Target: REase AHJR-like domain-containing protein from Syntrophomonadaceae bacterium; the sequence shown may be one domain of it.

Target sequence: MTGFVYYTILCRMIKKYQSQGYEIVTGKHPDYPDDIDHLLHSYRPDLVAHRNGSYLICDVETVETIDMNETIKHWELISNSKYSLDVALPINCYEHARSVAQKHQIQVLNWWKVLI

Starting design, a 69-residue minibinder: MTERERREARKRRKLRAFARLIEVYLELQDKVQGEVGSDGDDSEVDEELVAKLQKLQKELQRFMEEIEQ

Every structure and every outcome below was computed, not measured: the effect of each replacement was inferred from how a structure prediction model judged the interface.

## Trial 1: L15->F

The replacement L15->F within the binding region of the binder was predicted to strongly disfavor binding to the target, compared with the starting design, which served as the first reference. L15 sat in helix 1, where its branched, nonpolar side chain rested against the target's Y7 and P30. With F15 the model could not settle on a placement for the binder, so no new contacts could be read with any trust. Phenylalanine is larger than leucine, flat and aromatic, and it may simply have been too big for the space beside Y7 and P30. The reference remained the starting design.

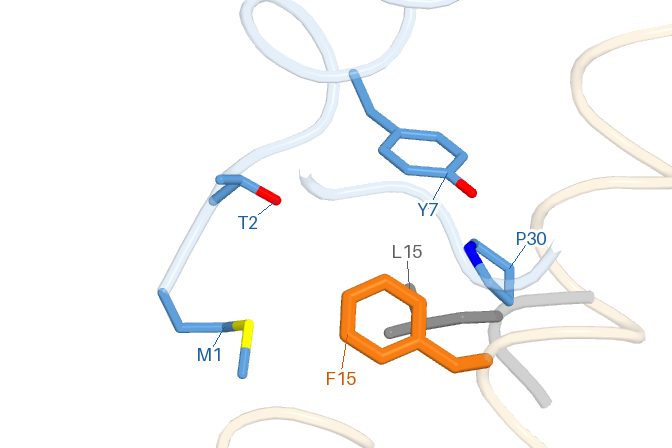
L15->F in close-up, with the old side chain in gray, the new one in orange and the target's M1, T2, Y7 and P30 in blue. Each close-up shows one of several predicted models, with close polar atoms joined by dashes; the description keeps to bonds found in a majority of the models.

## Trial 2: Q57->K

Following Q57->K, the binder–target complex was predicted to show improved binding. Q57 was a helix 2 residue whose neutral, polar side chain lay against the target's F4. K57 kept that contact, reached I116 as well, and its side chain formed an H-bond to the backbone of I116. A likely reason is that lysine's longer side chain could cover F4 and still bring a polar group to the target's C-terminal end. The design carrying K57 became the reference.

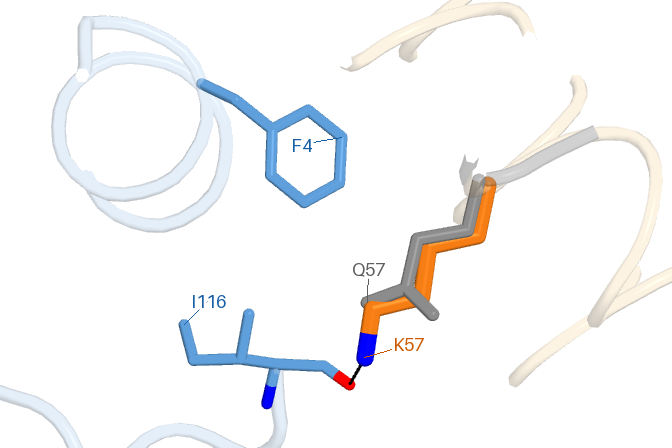
Q57->K in close-up, with the target's F4 and I116.

## Trial 3: L15->M

Helix 1 replacement L15->M in the binder was predicted to leave binding to the target as is. In the reference, L15 touched both Y7 and P30 of the target; M15 stayed on Y7 but no longer met P30. Nearby, the binder's R12 also lost its contact with P30, including the H-bond from its side chain to the P30 backbone. Methionine is nonpolar and similar in size to leucine, which may be why the swap was tolerated, though the contacts alone do not explain why the losses at P30 cost nothing. The reference still had L15.

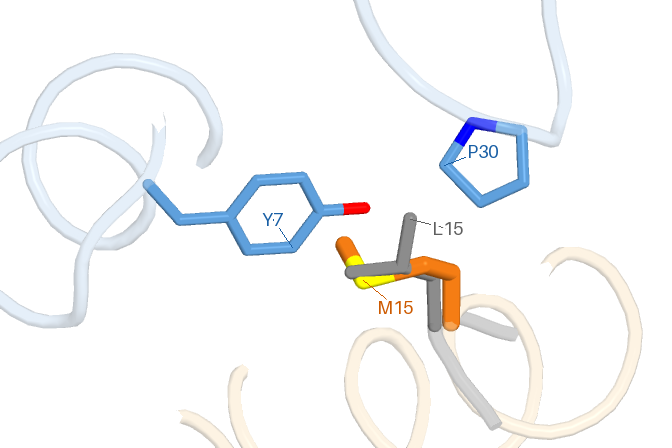
L15->M in close-up, with the target's Y7 and P30.

## Trial 4: A19->L

A19->L within the binding region of the binder was predicted to favor binding to the target. A19 was in helix 1, one turn on from L15, and its small methyl group came only marginally near the target's H29 and P30. L19 lay firmly against Y7, H29 and P30. In the same model, the binder's E23 was no longer close to D31, a target residue of like charge. The gain probably came from the larger nonpolar side chain covering target surface that alanine was too short to reach, although the easing at E23 may also have contributed. The reference now carried both K57 and L19.

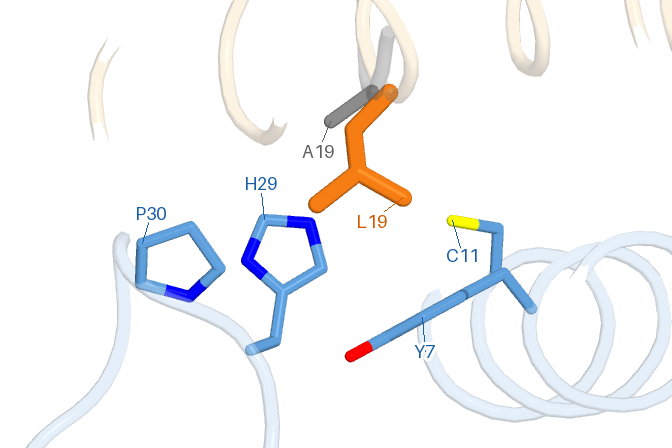
A19->L in close-up, with the target's Y7, C11, H29 and P30.

## Trial 5: Q61->I

Following Q61->I, the binder–target complex was predicted to show unchanged binding. Q61 was in helix 2, lying against the target's F4. I61 held on to F4 and added a contact with M1, as might be expected of a nonpolar side chain beside nonpolar neighbors. Elsewhere, the side chain of the binder's E68 lost its H-bond to the backbone of G3. The new contact and the lost one may have offset each other. Q61 stayed in the reference.

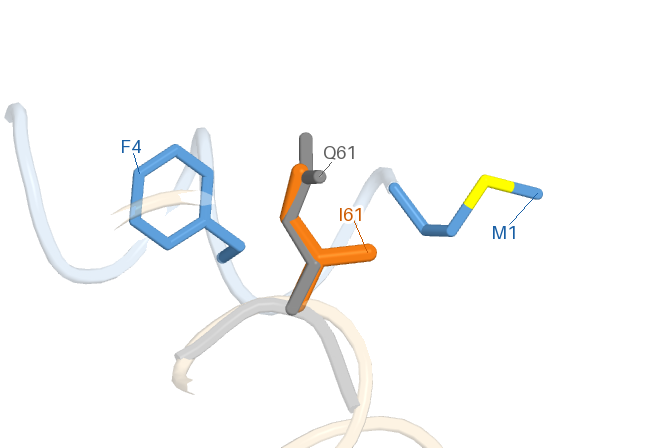
Q61->I in close-up, with the target's M1 and F4.

## Trial 6: K11->R

Charge-preserving replacement K11->R in the binder was predicted to leave binding to the target as is. K11 was near the start of helix 1 and had no steady contact with the target; R11 had none either. Away from the site, E68 gave up its H-bond to the G3 backbone and lay against M1 instead. Since both side chains are positively charged and neither met the target, a flat result is unsurprising. K11 was kept.

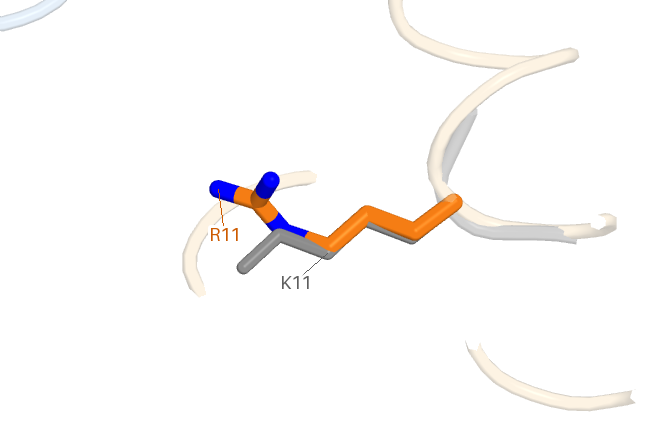
K11->R in close-up, with no target residue close enough to be drawn.

## Trial 7: D46->A

D46->A, in the loop of the binder between its helices, was predicted to have a neutral influence on binding to the target. D46 made no steady contact with the target, and A46 made none. The replacement removed a negative charge and most of the side chain, but at a position apparently too remote from the target for either to matter. The reference kept D46.

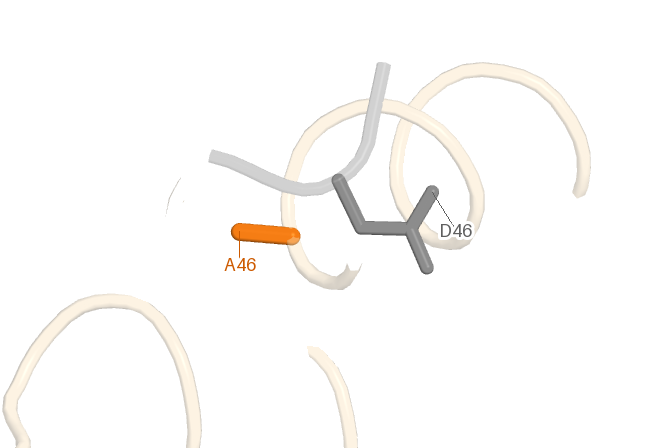
D46->A in close-up, with no target residue close enough to be drawn.

## Trial 8: R20->N

Following R20->N, the binder–target complex was predicted to show unchanged binding. R20, in helix 1, formed a salt bridge with the target's D31. N20 is shorter and uncharged, and it had no steady contact with the target. Meanwhile the binder's E23 formed a salt bridge with the target's K15. One charged pair was thus exchanged for another, which may be why the loss of R20 did not show in the prediction. The reference kept R20.

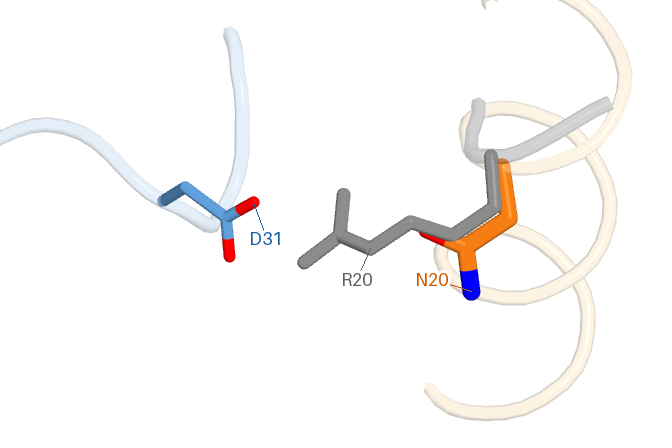
R20->N in close-up, with the target's D31.

## Trial 9: K57->R

Helix 2 replacement K57->R in the binder was predicted to leave binding to the target as is. This was the position changed in trial 2. In the current reference, K57 was modelled against F4 only, without the I116 contacts seen when it was first introduced. R57 lay against F4 and I116, and its side chain formed an H-bond to the I116 backbone. Lysine and arginine are both long and positively charged, so the position may accept either. The extra contacts brought no predicted gain, and K57 stayed.

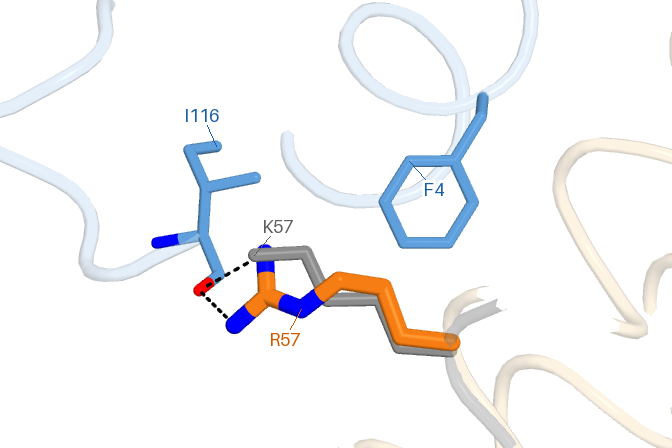
K57->R in close-up, with the target's F4 and I116.

## Trial 10: E27->Q

E27->Q within the binding region of the binder was predicted to have a neutral influence on binding to the target. E27 was in helix 1, at the margin of the interface, with only a passing approach to the target's K15. Q27 is almost the same size but uncharged, and it came no closer. A negative charge near a lysine could in principle help, but here the approach was probably too slight for its removal to matter. E27 was retained.

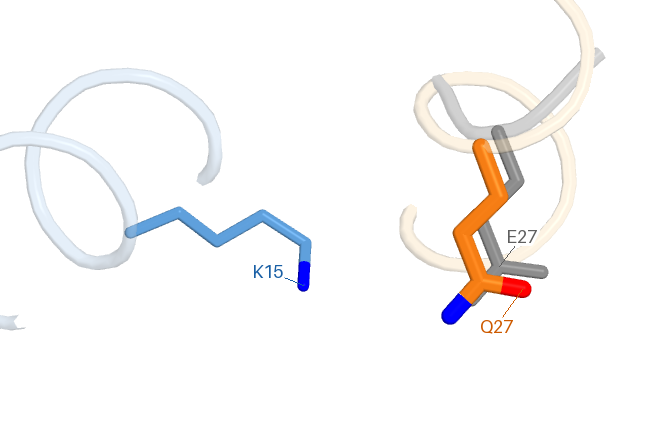
E27->Q in close-up, with the target's K15.

## Trial 11: I22->K

Following I22->K, the binder–target complex was predicted to show severely impaired binding. I22 was in helix 1, its nonpolar side chain set against the target's F4 and C11. K22 still touched F4, reached Y7 and T8, and formed an H-bond to T8, but it lost C11. Other contacts went too: the binder's L26 came away from C11, and the Q29 side chain lost its H-bond to the L115 backbone. The likely cause is that a positive charge was poorly suited to a largely nonpolar spot, and one new H-bond did not make up for it. I22 remained in the reference.

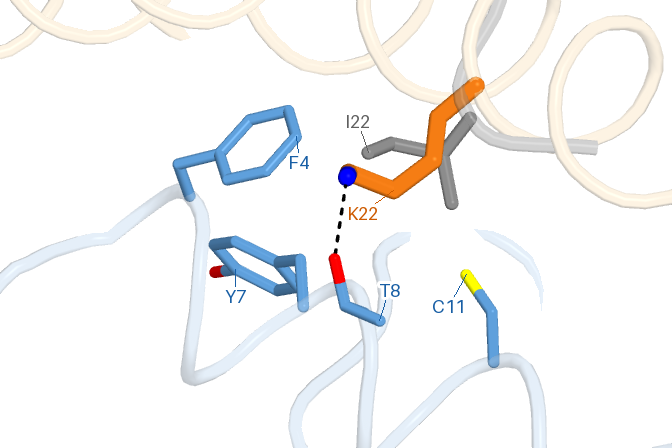
I22->K in close-up, with the target's F4, Y7, T8 and C11.

## Trial 12: Q61->E

Near-isosteric replacement Q61->E in the binder was predicted to leave binding to the target as is. Q61, on helix 2, lay against F4, and E61 did the same. The new negative charge found no listed partner on the target and met no listed like charge either, which fits the lack of change. After trial 5, this was a second side chain of quite different character that the position appeared to accept. Q61 was kept.

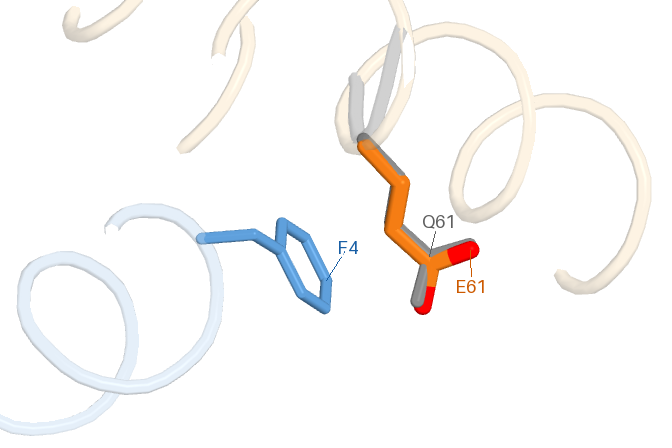
Q61->E in close-up, with the target's F4.

## Trial 13: L60->F

L60->F within the binding region of the binder was predicted to strongly disfavor binding to the target. L60 was a helix 2 residue resting on F4, and F60 kept that same contact. Its neighbors fared differently: Q61 lost F4, and M64 lost both G3 and Y7, while F18 on helix 1 gained G3. The bulkier aromatic ring may have disturbed the way the surrounding side chains met the target, since its own contact was intact. L60 stayed in the reference.

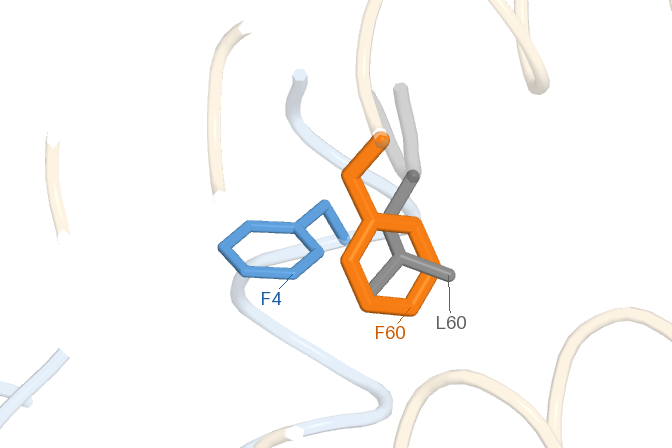
L60->F in close-up, with the target's F4.

## Trial 14: L26->W

Following L26->W, the binder–target complex was predicted to show severely impaired binding. L26, in helix 1, lay against C11 and R12 of the target. W26 stayed on R12 and reached K15, but lost C11, and the Q29 side chain again lost its H-bond to the L115 backbone. Tryptophan is much larger than leucine and was probably too bulky to sit by C11 as leucine had. The reference kept L26.

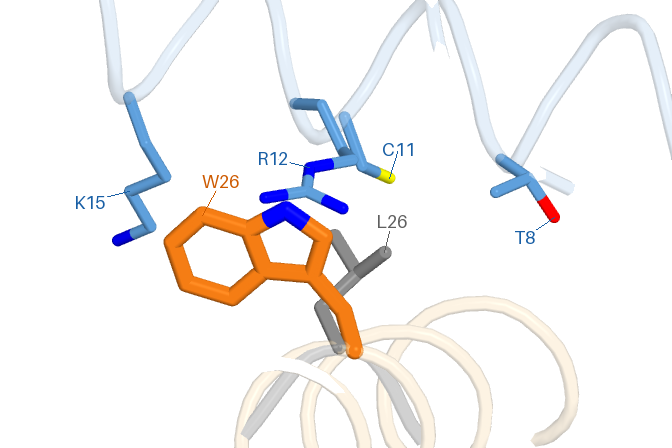
L26->W in close-up, with the target's T8, C11, R12 and K15.

## Trial 15: L15->A

Side-chain truncation L15->A in the binder was predicted to weaken binding to the target greatly. L15 rested against Y7 and P30; A15 had no steady contact with the target at all. Alanine is nonpolar like leucine but much smaller, so the loss most likely reflects the missing bulk. Together with trials 1 and 3, this suggested a position sensitive to size, with phenylalanine and alanine both predicted to be poor and methionine acceptable. L15 was retained.

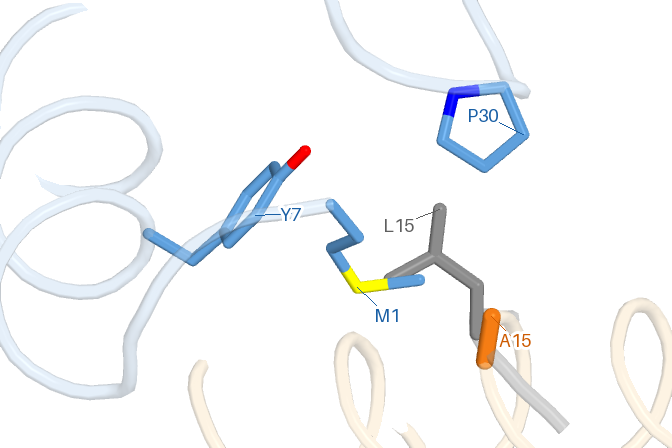
L15->A in close-up, with the target's M1, Y7 and P30.

## Trial 16: L19->F

L19->F within the binding region of the binder was predicted to disfavor binding to the target. L19, introduced in trial 4, lay against Y7, H29 and P30. F19 kept all three and added C11, yet L15 lost its contact with P30. The larger aromatic ring may have crowded its neighbor, so that more contacts at one position did not mean a better interface overall. L19 stayed.

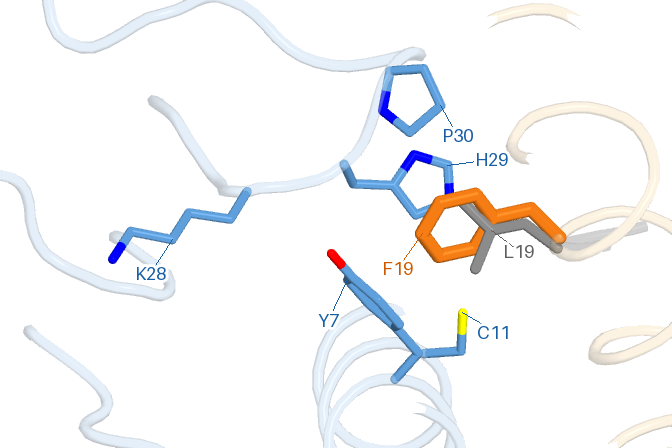
L19->F in close-up, with the target's Y7, C11, K28, H29 and P30.

## Trial 17: L15->M

Following L15->M, now tried with L19 in place, the binder–target complex was predicted to show unchanged binding. L15 touched Y7 and P30, and this time M15 touched both as well. The E68 side chain lost its H-bond to the G3 backbone. As in trial 3, the similar size and nonpolar nature of the two side chains probably explain the tolerance. The reference kept L15.

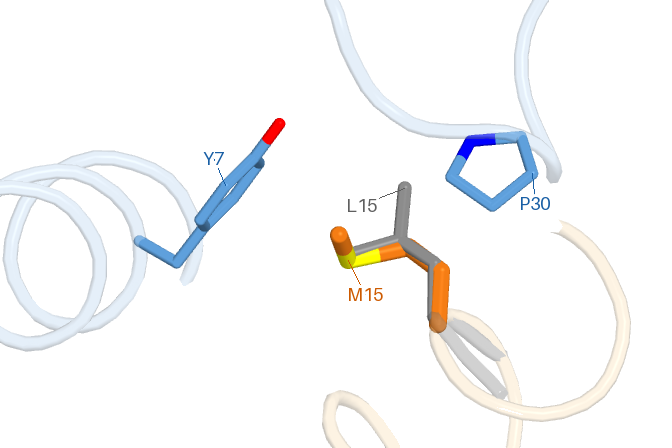
L15->M in close-up, with the target's Y7 and P30.

## Final design

The overall best was the reference set in trial 4, which differs from the starting design by Q57->K and A19->L. Its binding was predicted to be far better than the start's, and its interface was modelled with confidence.

Final design: MTERERREARKRRKLRAFLRLIEVYLELQDKVQGEVGSDGDDSEVDEELVAKLQKLKKELQRFMEEIEQ

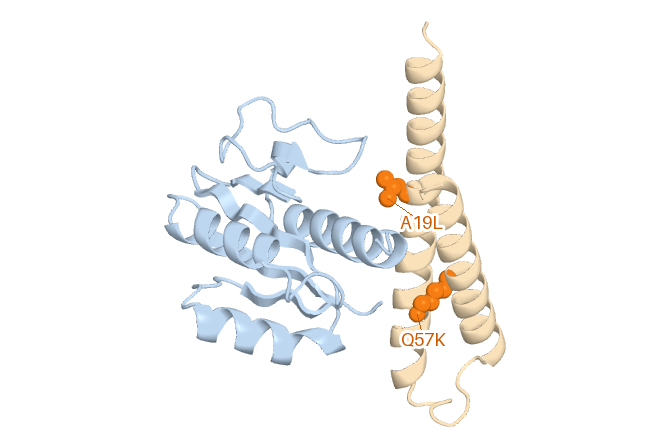
The whole final complex, with the target in pale blue, the binder in pale orange and the side chains that differ from the start as orange spheres.

## What this target wants from a binder

The predictions favor a helix 1 with a nonpolar face of well-chosen size, set against the target's F4, Y7, C11 and P30. Position 15 wants a medium-sized nonpolar side chain: leucine or methionine, not alanine or phenylalanine. Position 19 favors leucine, with alanine predicted to be too small and phenylalanine worse. Position 22 suits isoleucine, and lysine is best avoided. Position 26 suits leucine, and tryptophan is best avoided.

On helix 2, position 60 favors leucine over phenylalanine. Position 57 favors a long, positively charged side chain beside F4; lysine was predicted to improve on glutamine, and arginine to match lysine. The contact with I116 came and went between models, so its share in that gain is uncertain. Position 61 appears permissive, having accepted glutamine, isoleucine and glutamate.

Charge at the edge seems more forgiving. The salt bridge from R20 to D31 looked dispensable, perhaps because E23 could pair with K15 instead. R16 also formed a salt bridge with D31 in the final model, but it was never varied, so its importance is unknown. The same holds for D30, which paired with R12 of the target, and for F18, which lay against F4 and Y7. Positions 11, 27 and 46 had little or no contact with the target, and the single replacement tried at each made no predicted difference.

The broadest caution is against adding bulk for its own sake. At positions 19 and 26, larger aromatic side chains gained a target contact yet were predicted to bind less well, with contacts lost elsewhere in the interface.